# Nanobody variants against a dinitrogenase iron-molybdenum cofactor biosynthesis protein

The target is a dinitrogenase iron-molybdenum cofactor biosynthesis protein from a Clostridiaceae bacterium.

Target sequence: MKIAITTSGPSLEDELDKRFGRAETILVYDTDTHFVEVINNAAGAPSGGAGIAAAQRLVDRDVAAVITGQVGPNALRVLEAAGIRLVQGFPGSAKSNLDAFKAGNMGDLQQFVPLHSVK

Starting nanobody, numbered sequentially rather than by an antibody scheme: QVQLQESGGGLVQPGGSLRLSCAASGDILRIGEMGWYRQSPGKQRELVATIRSRGRVWHVYSVKGRFTISRENAKNAWYLQMNSLKPEDTGVYYCHAYRFNVPDSWGQGTQVTVSS

Predicted structure:
């Protein structure tokens, strides 16, 4: 299965980035092949659309779960509709987060509460 | 919340079969994914199989073709059919439930022992 991780750089040794839509890279790890795809997440997204674009990239790749921290309400709706599991990451490398995910040691998922809408 | 109770573990000879059951109660309508984890002696716990709400399944490579995760909607139950069991399958098997945007739920575990 494919697991996505929002990161500060293109390597499994790079840090988890908690910002889903604004992380520089998203790593997509295939647990069956051990292959890592690197997605450039920083390029060209318009203000306010970065989270939706990131979510759509995960939907297109048939991602089963994403390890991240902060997800905006529009991205959250896209991810929920696609049935992508949301996993709260912890400070550390993408590799340490992946190892914890595979072991079920990510702890309780913190709630991704949508920001209150300004009318 | 969701409460999970595993059953069906036991002692079995190599090549034998067991069926693990996970009964769910409580706020079960929002379960998006069920999983089975196992922890063998001296090893980290590992994810073994998942079933998502649309019936999509995944199994870890080491059990592919031998184990089958399934669900029975009428009983709010999920199963792990384990065939062709090997000594390395020995461990405690945990049922796990994911619900969107709330803490995950875990069962207490059931012991599986594969030994001559």
């Amino acid at each position: 299965m494919k697991i996505a991780i929002t990161t500060s750089g293109p390597s499994l040794e790079d840090e988890l980035d908690k910002r889903f839509g604004r992380a520089e890279t998203i790593l997509v790890y295939d647990t069956d092949t051990h292959f890592v795809e690197v997605i450039n997440n920083a390029a060209g997204a318009p203000s306010g659309g970065a989270g939706i674009a990131a979510a759509q990239r995960l939907v297109d790749r048939d991602v089963a779960a994403v390890i991240t921290g902060q997800v905006g309400p529009n991205a959250l709706r896209v991810l929920e509709a696609a049935g992508i599991r949301l996993v709260q990451g912890f400070p550390g490398s993408a590799k340490s987060n992946l190892d914890a995910f595979k072991a079920g040691n990510m702890g309780d998922l913190q709630q991704f509460v949508p920001l209150h809408s300004v009318k | 919340q969701v409460q999970l109770q595993e059953s069906g573990g036991g002692l079995v000879q190599p090549g034998g079969s067991l069926r693990l059951s996970c009964a769910a109660s409580g706020d079960i309508l929002r379960i998006g994914e069920m999983g089975w984890y196992r922890q063998s002696p001296g090893k980290q716990r590992e994810l073994v199989a998942t079933i998502r709400s649309r019936g999509r399944v995944w199994h870890v490579y080491s059990v592919k073709g031998r184990f089958t995760i399934s669900r029975e909607n009428a009983k709010n139950a999920w199963y792990l059919q384990m065939n062709s069991l090997k000594p390395e399958d020995t461990g405690v098997y945990y049922c796990h439930a994911y619900r969107f945007n709330v803490p995950d739920s875990w069962g207490q575990g059931t012991q599986v022992t594969v030994s001559s």

All structures and binding outcomes here are computed predictions, not measurements.

## Step 1: E33R, Y98F, V102S

Predicted binding deteriorates sharply, and the variant cannot be placed reliably. In the starting binder, E33 (CDR1) forms a salt bridge with target R85, Y98 (CDR3) lies against R85 and hydrogen-bonds to the target's L86 backbone, and V102 grazes target L109. Arginine at 33 could repel R85, although no swap is isolated. The starting design remains the parent.

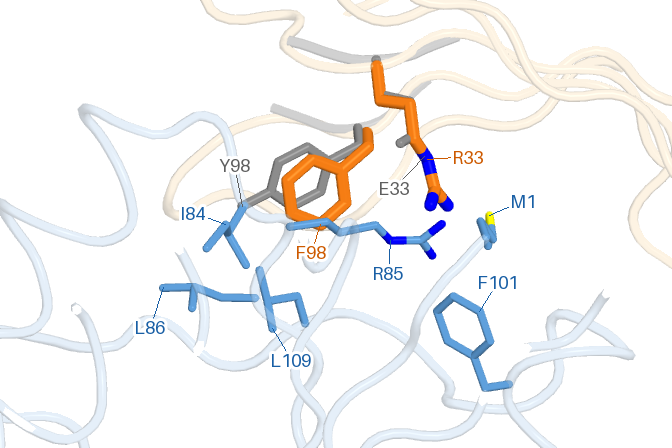
Y98F and E33R overlaid on the parent's pose near target R85 and L86, with old side chains gray, new ones orange and target residues blue. Each close-up shows one of several predicted models, with close polar atoms joined by dashes; the description keeps to bonds found in a majority of the models.

## Step 2: E33M, F100Y, D104S

This variant is predicted to bind better. Binder positions 33 and 104 both give up salt bridges with target R85: M33 instead rests against target A64 and R85, while S104 (CDR3) hydrogen-bonds to target D108 through backbone and side chain. Y100 keeps phenylalanine's contacts with target E80 and L86, leaves L76, and hydrogen-bonds to the I84 backbone. These gains may outweigh the losses, which include binder N101's contacts with target Q111 and F112. All three swaps carry forward.

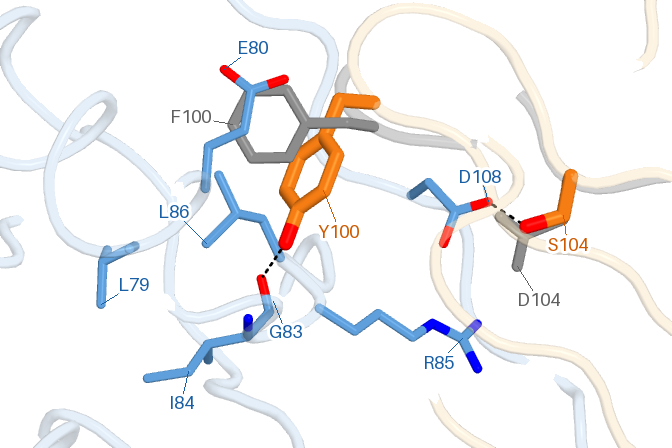
F100Y and D104S with target E80, I84, L86 and D108.

## Step 3: R30E, R52Q, S104G

One would expect far weaker binding than the parent's, and no dependable pose emerges. Binder R30 (CDR1) and R52 (CDR2) form salt bridges with target E80 and D62, respectively. The swaps reverse one charge, neutralize the other and remove the serine hydroxyl that bonds to target D108. Any of these could contribute, and none is kept.

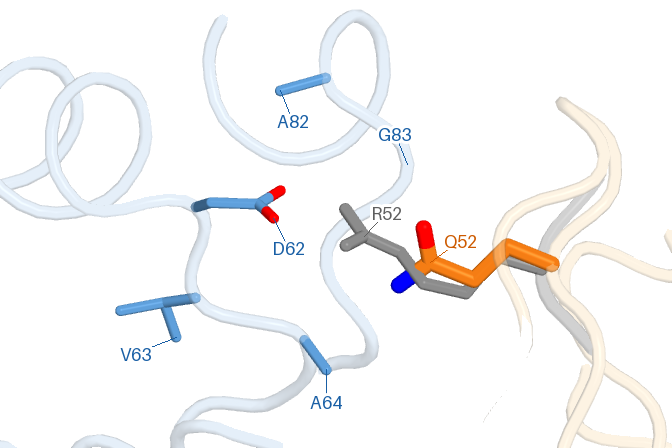
R52Q overlaid on the parent's pose near target D62, A64 and A82.

## Step 4: R52S, Y98R, Y100L

The predicted outcome is a large loss of affinity, with the binding mode unresolved. Serine cannot replace binder R52's salt bridge to target D62. Arginine at 98 would put a positive charge beside target R85, and leucine at 100 lacks the hydroxyl to bond with the target's I84 backbone. The parent stands.

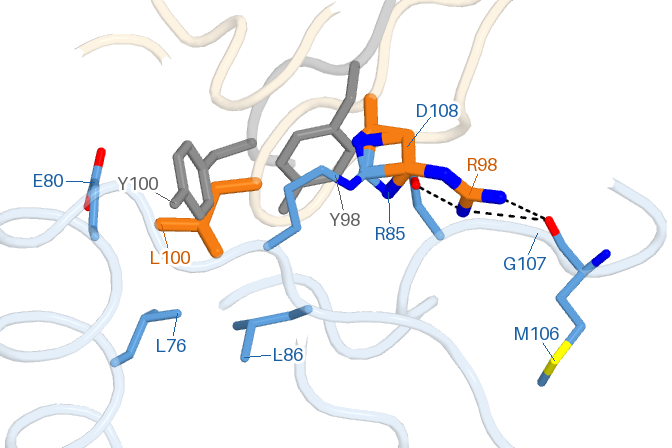
Y98R and Y100L with target E80, R85, L86 and D108.

## Step 5: W58L, Y98W, S104Y

Much worse binding is likely, and the variant's placement is uncertain. Binder W58 (CDR2) covers target M1 and hydrogen-bonds to target D32, a bond leucine cannot make. Larger rings at 98 and 104 might also crowd target R85 and D108. The swaps are dropped.

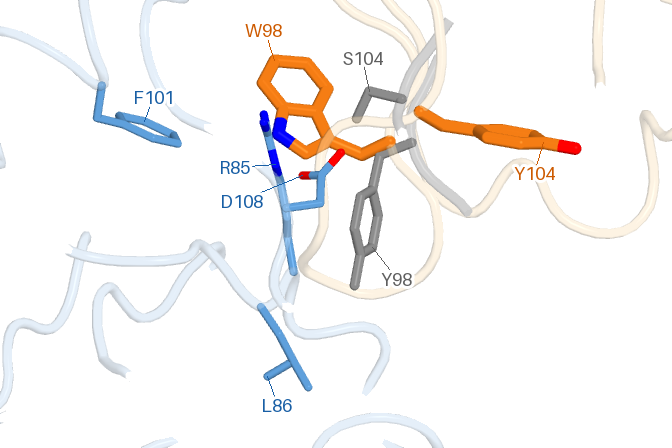
Y98W and S104Y overlaid on the parent's pose near target R85, L86 and D108.

## Step 6: V102G

Affinity probably rises above the parent's. Binder V102 only brushes target D108, and G102 only brushes target Q110, so contacts do not explain the gain. Glycine may let CDR3 bend more comfortably. The swap is kept.

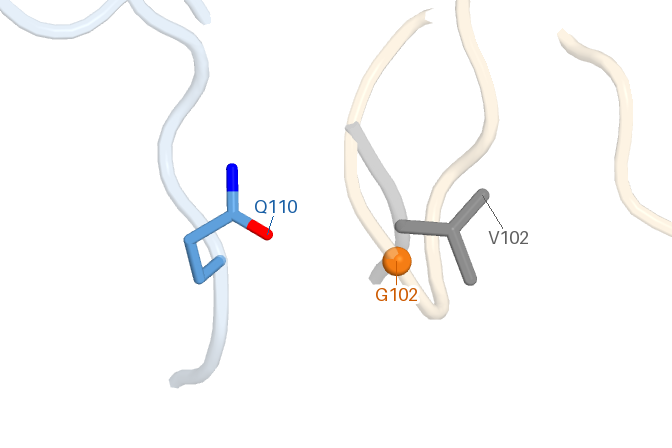
V102G with target Q110.

## Step 7: R56K, N101G

Modelled binding improves. In CDR2, K56 preserves arginine's salt bridge with target D62 and also nestles against that residue. Binder N101 has no persistent contact in the parent, whereas G101 makes a backbone hydrogen bond to target Q111, perhaps helped by glycine's flexibility. Binder Y100 loses touch with target L86. Both swaps enter the parent, their separate effects unknown.

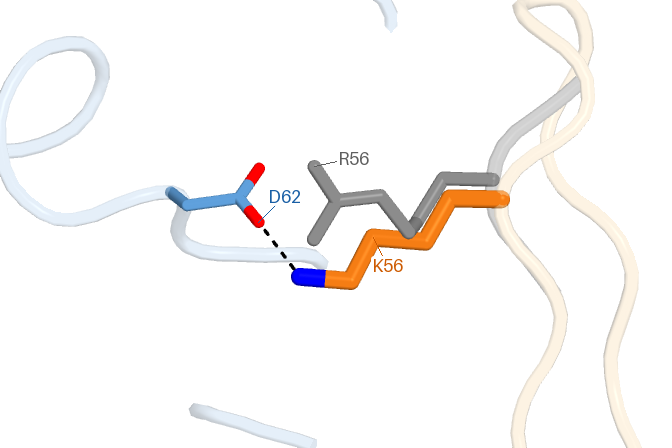
R56K with target D62.

## Step 8: G32S, Y98D, Y100F

This variant is predicted to bind far worse, and it adopts a different pose. Binder residue 32 moves from the edge of target G83 to N40. Residue 98 leaves target R85, L86, D108 and Q111 for I39, N40 and salt bridges with R57 and R61. Residue 100 leaves target E80 and I84 and merely skims A43. Replacing the ring at 98 with a charge may undermine the original site, but that swap is not isolated. The parent is retained.

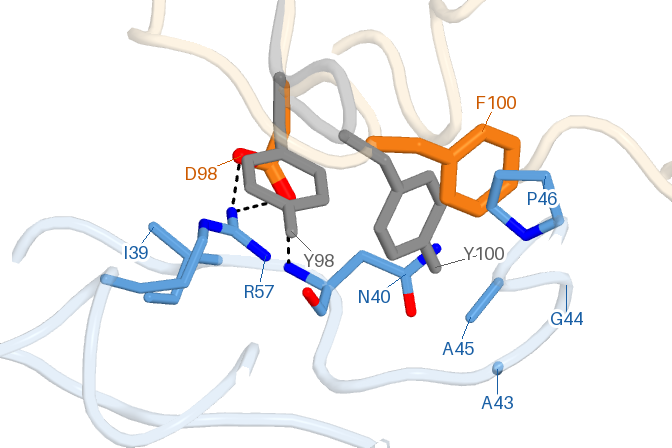
Y98D and Y100F, with the parent overlaid on the new pose, near target I39, N40, A43 and R57.

## Step 9: R30T, M33L, S53A

Much weaker binding is expected, and the model settles on no clear arrangement. Threonine forfeits binder R30's salt bridge with target E80, and branched leucine may fit against target A64 and R85 less well than flexible methionine. Binder S53 has only glancing contact with target G83. Nothing carries forward.

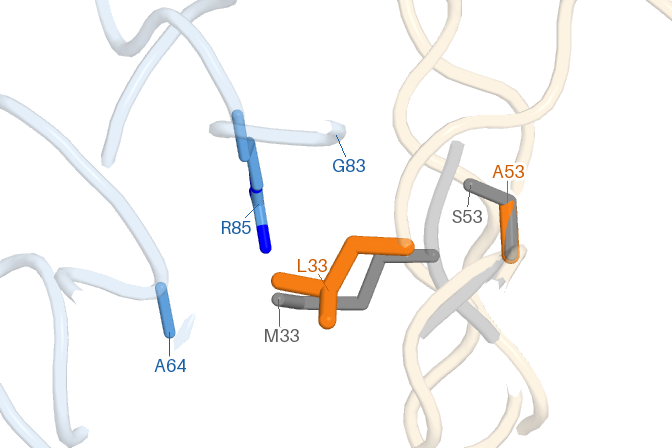
M33L and S53A with target A64, G83 and R85.

## Step 10: T50I, R52I, R54G

The prediction is a steep drop in affinity, without a trustworthy pose. In the parent's CDR2, T50 touches target M1, R52 bonds to target D62 and the V63 and A82 backbones, and R54 bonds to the target's A81 backbone. Isoleucine and glycine cannot supply the arginines' polar interactions, which plausibly accounts for the drop. The parent is unchanged.

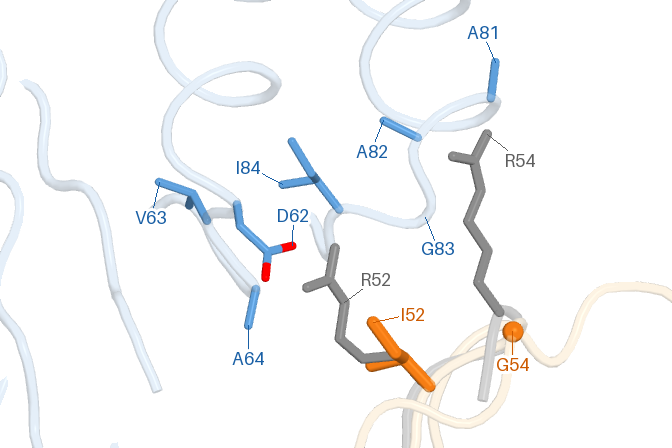
R52I and R54G overlaid on the parent's pose near target D62, V63, A81 and A82.

## Step 11: R30N, W58P, R99Y

Binding is likely to be far worse, with the complex poorly defined. The binder loses R30's charge opposite target E80 and W58's indole beside target M1 and D32, and proline may also distort the local backbone. Binder R99 has little contact to lose, just reaching target Q111. All three swaps are discarded.

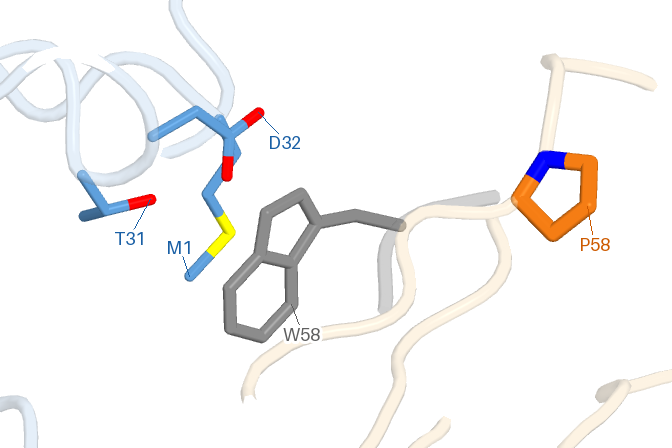
W58P overlaid on the parent's pose near target M1, T31 and D32.

## Step 12: W58Q

Affinity probably falls far below the parent's. Binder Q58 holds no lasting target contact, so tryptophan's cover of target M1 and hydrogen bond to D32 both disappear. Binder L47 picks up contact with M1, while K56 sits less closely against target D62. Glutamine can donate hydrogen bonds too, so this single swap suggests that the indole's size and shape matter. W58 stays.

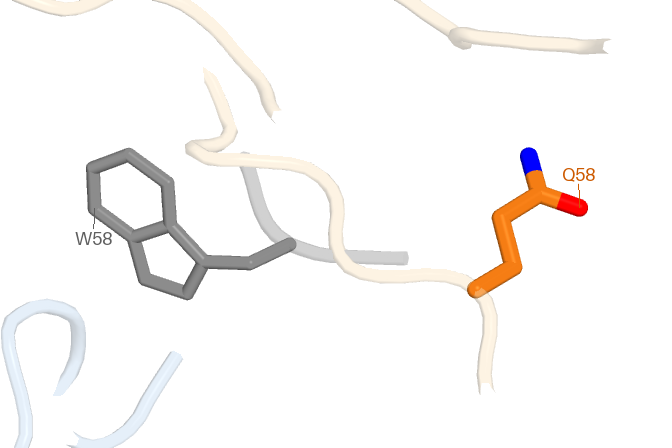
W58Q, with the parent overlaid on the new pose and no target residue close enough to be drawn.

## Step 13: H96Y, Y100N, S104D

Computed binding deteriorates greatly, and no pose is well supported. Binder H96 lies at the fringe of target R85. Asparagine at 100 is probably too short to replace tyrosine against target E80 and I84. Aspartate at 104, though present in the starting design, might now repel target D108. The parent is kept.

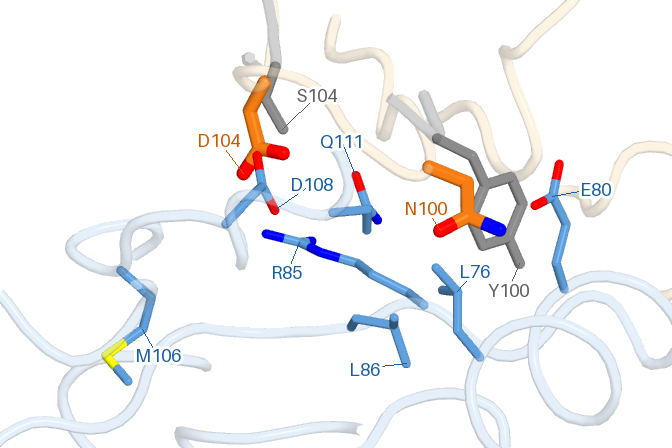
Y100N and S104D overlaid on the parent's pose near target E80, R85, L86 and D108.

## Step 14: M34I, R54N, Y98F

The model has this variant binding better. Binder residue 34 makes no sustained target contact before or after. N54 hydrogen-bonds to the backbone of target A82, where arginine bonded to that of A81. F98 stays against target R85 and L86 but gives up D108 and tyrosine's hydrogen bonds to L86 and Q111. Binder Y100 regains target L86, while T50 leaves target M1.

These contacts do not clearly explain the gain. The hydroxyl at 98 does appear dispensable here, which suggests that Y98F was not the main problem in step 1. All three swaps carry forward.

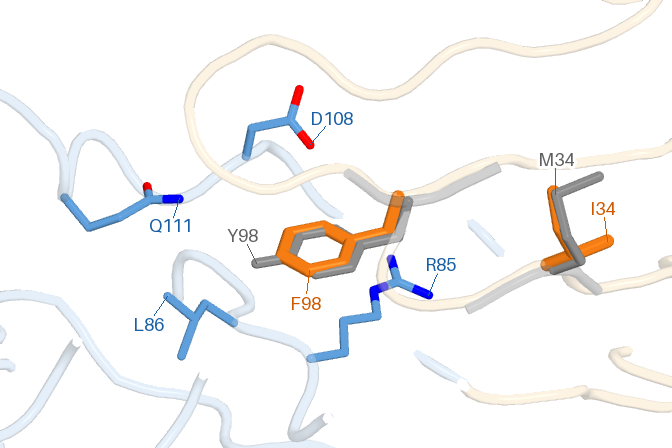
Y98F and M34I with target R85, L86, D108 and Q111.

## Step 15: S104P

One would expect weaker binding than the parent's. Binder P104 still touches target D108, but proline has neither the backbone NH nor the hydroxyl with which serine bonds to it. New contacts, binder L47 with target F101 and binder F98 with D108, apparently do not compensate. S104 stays.

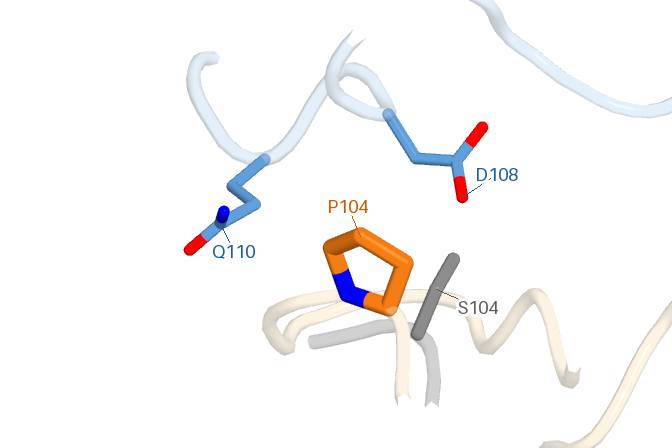
S104P with target D108 and Q110.

## Step 16: S104L

The predicted outcome is a large loss of affinity, and the pose becomes uncertain. Leucine keeps the backbone NH but replaces the binder's hydroxyl with a bulky nonpolar group. Together with proline, it suggests that a small hydrogen-bond donor suits target D108. The swap is dropped.

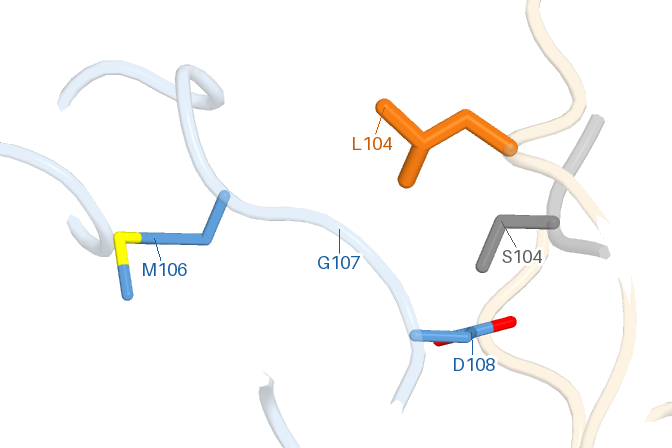
S104L with target M106, G107 and D108.

## Final design and the target's preferences

The best design comes from step 14 and carries E33M, M34I, R54N, R56K, Y98F, F100Y, N101G, V102G and D104S. It is predicted to bind far better than the starting nanobody, with a confidently modelled interface.

Final sequence: QVQLQESGGGLVQPGGSLRLSCAASGDILRIGMIGWYRQSPGKQRELVATIRSNGKVWHVYSVKGRFTISRENAKNAWYLQMNSLKPEDTGVYYCHAFRYGGPSSWGQGTQVTVSS

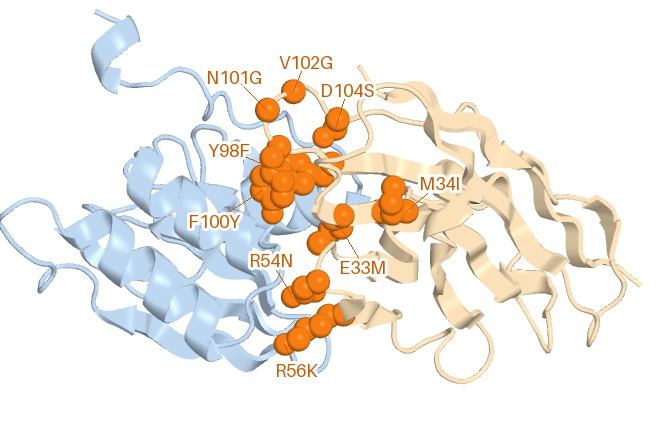
The final complex, with the target pale blue, the binder pale orange and side chains that differ from the start as orange spheres.

Single swaps give the clearest guidance. The predictions favor tryptophan at binder position 58 against target M1 and D32, serine at 104 bonding to target D108, and glycine over valine at 102.

Combined swaps point, less directly, to positive binder residues opposite target acids: R30 at E80, and R52 and K56 at D62. They also favor methionine at 33 and phenylalanine at 98 around target R85, and tyrosine at 100 against target E80, I84 and L86. The binder's framework residues Y37, Q44, R45, L47 and W106, never varied, engage the target's K102 to N105 segment.

The predictions argue against glutamine at binder position 58 and proline or leucine at 104. More tentatively, they disfavor removing the arginines at 30 and 52, adding positive charge beside target R85, or losing the aromatic rings at 98 and 100.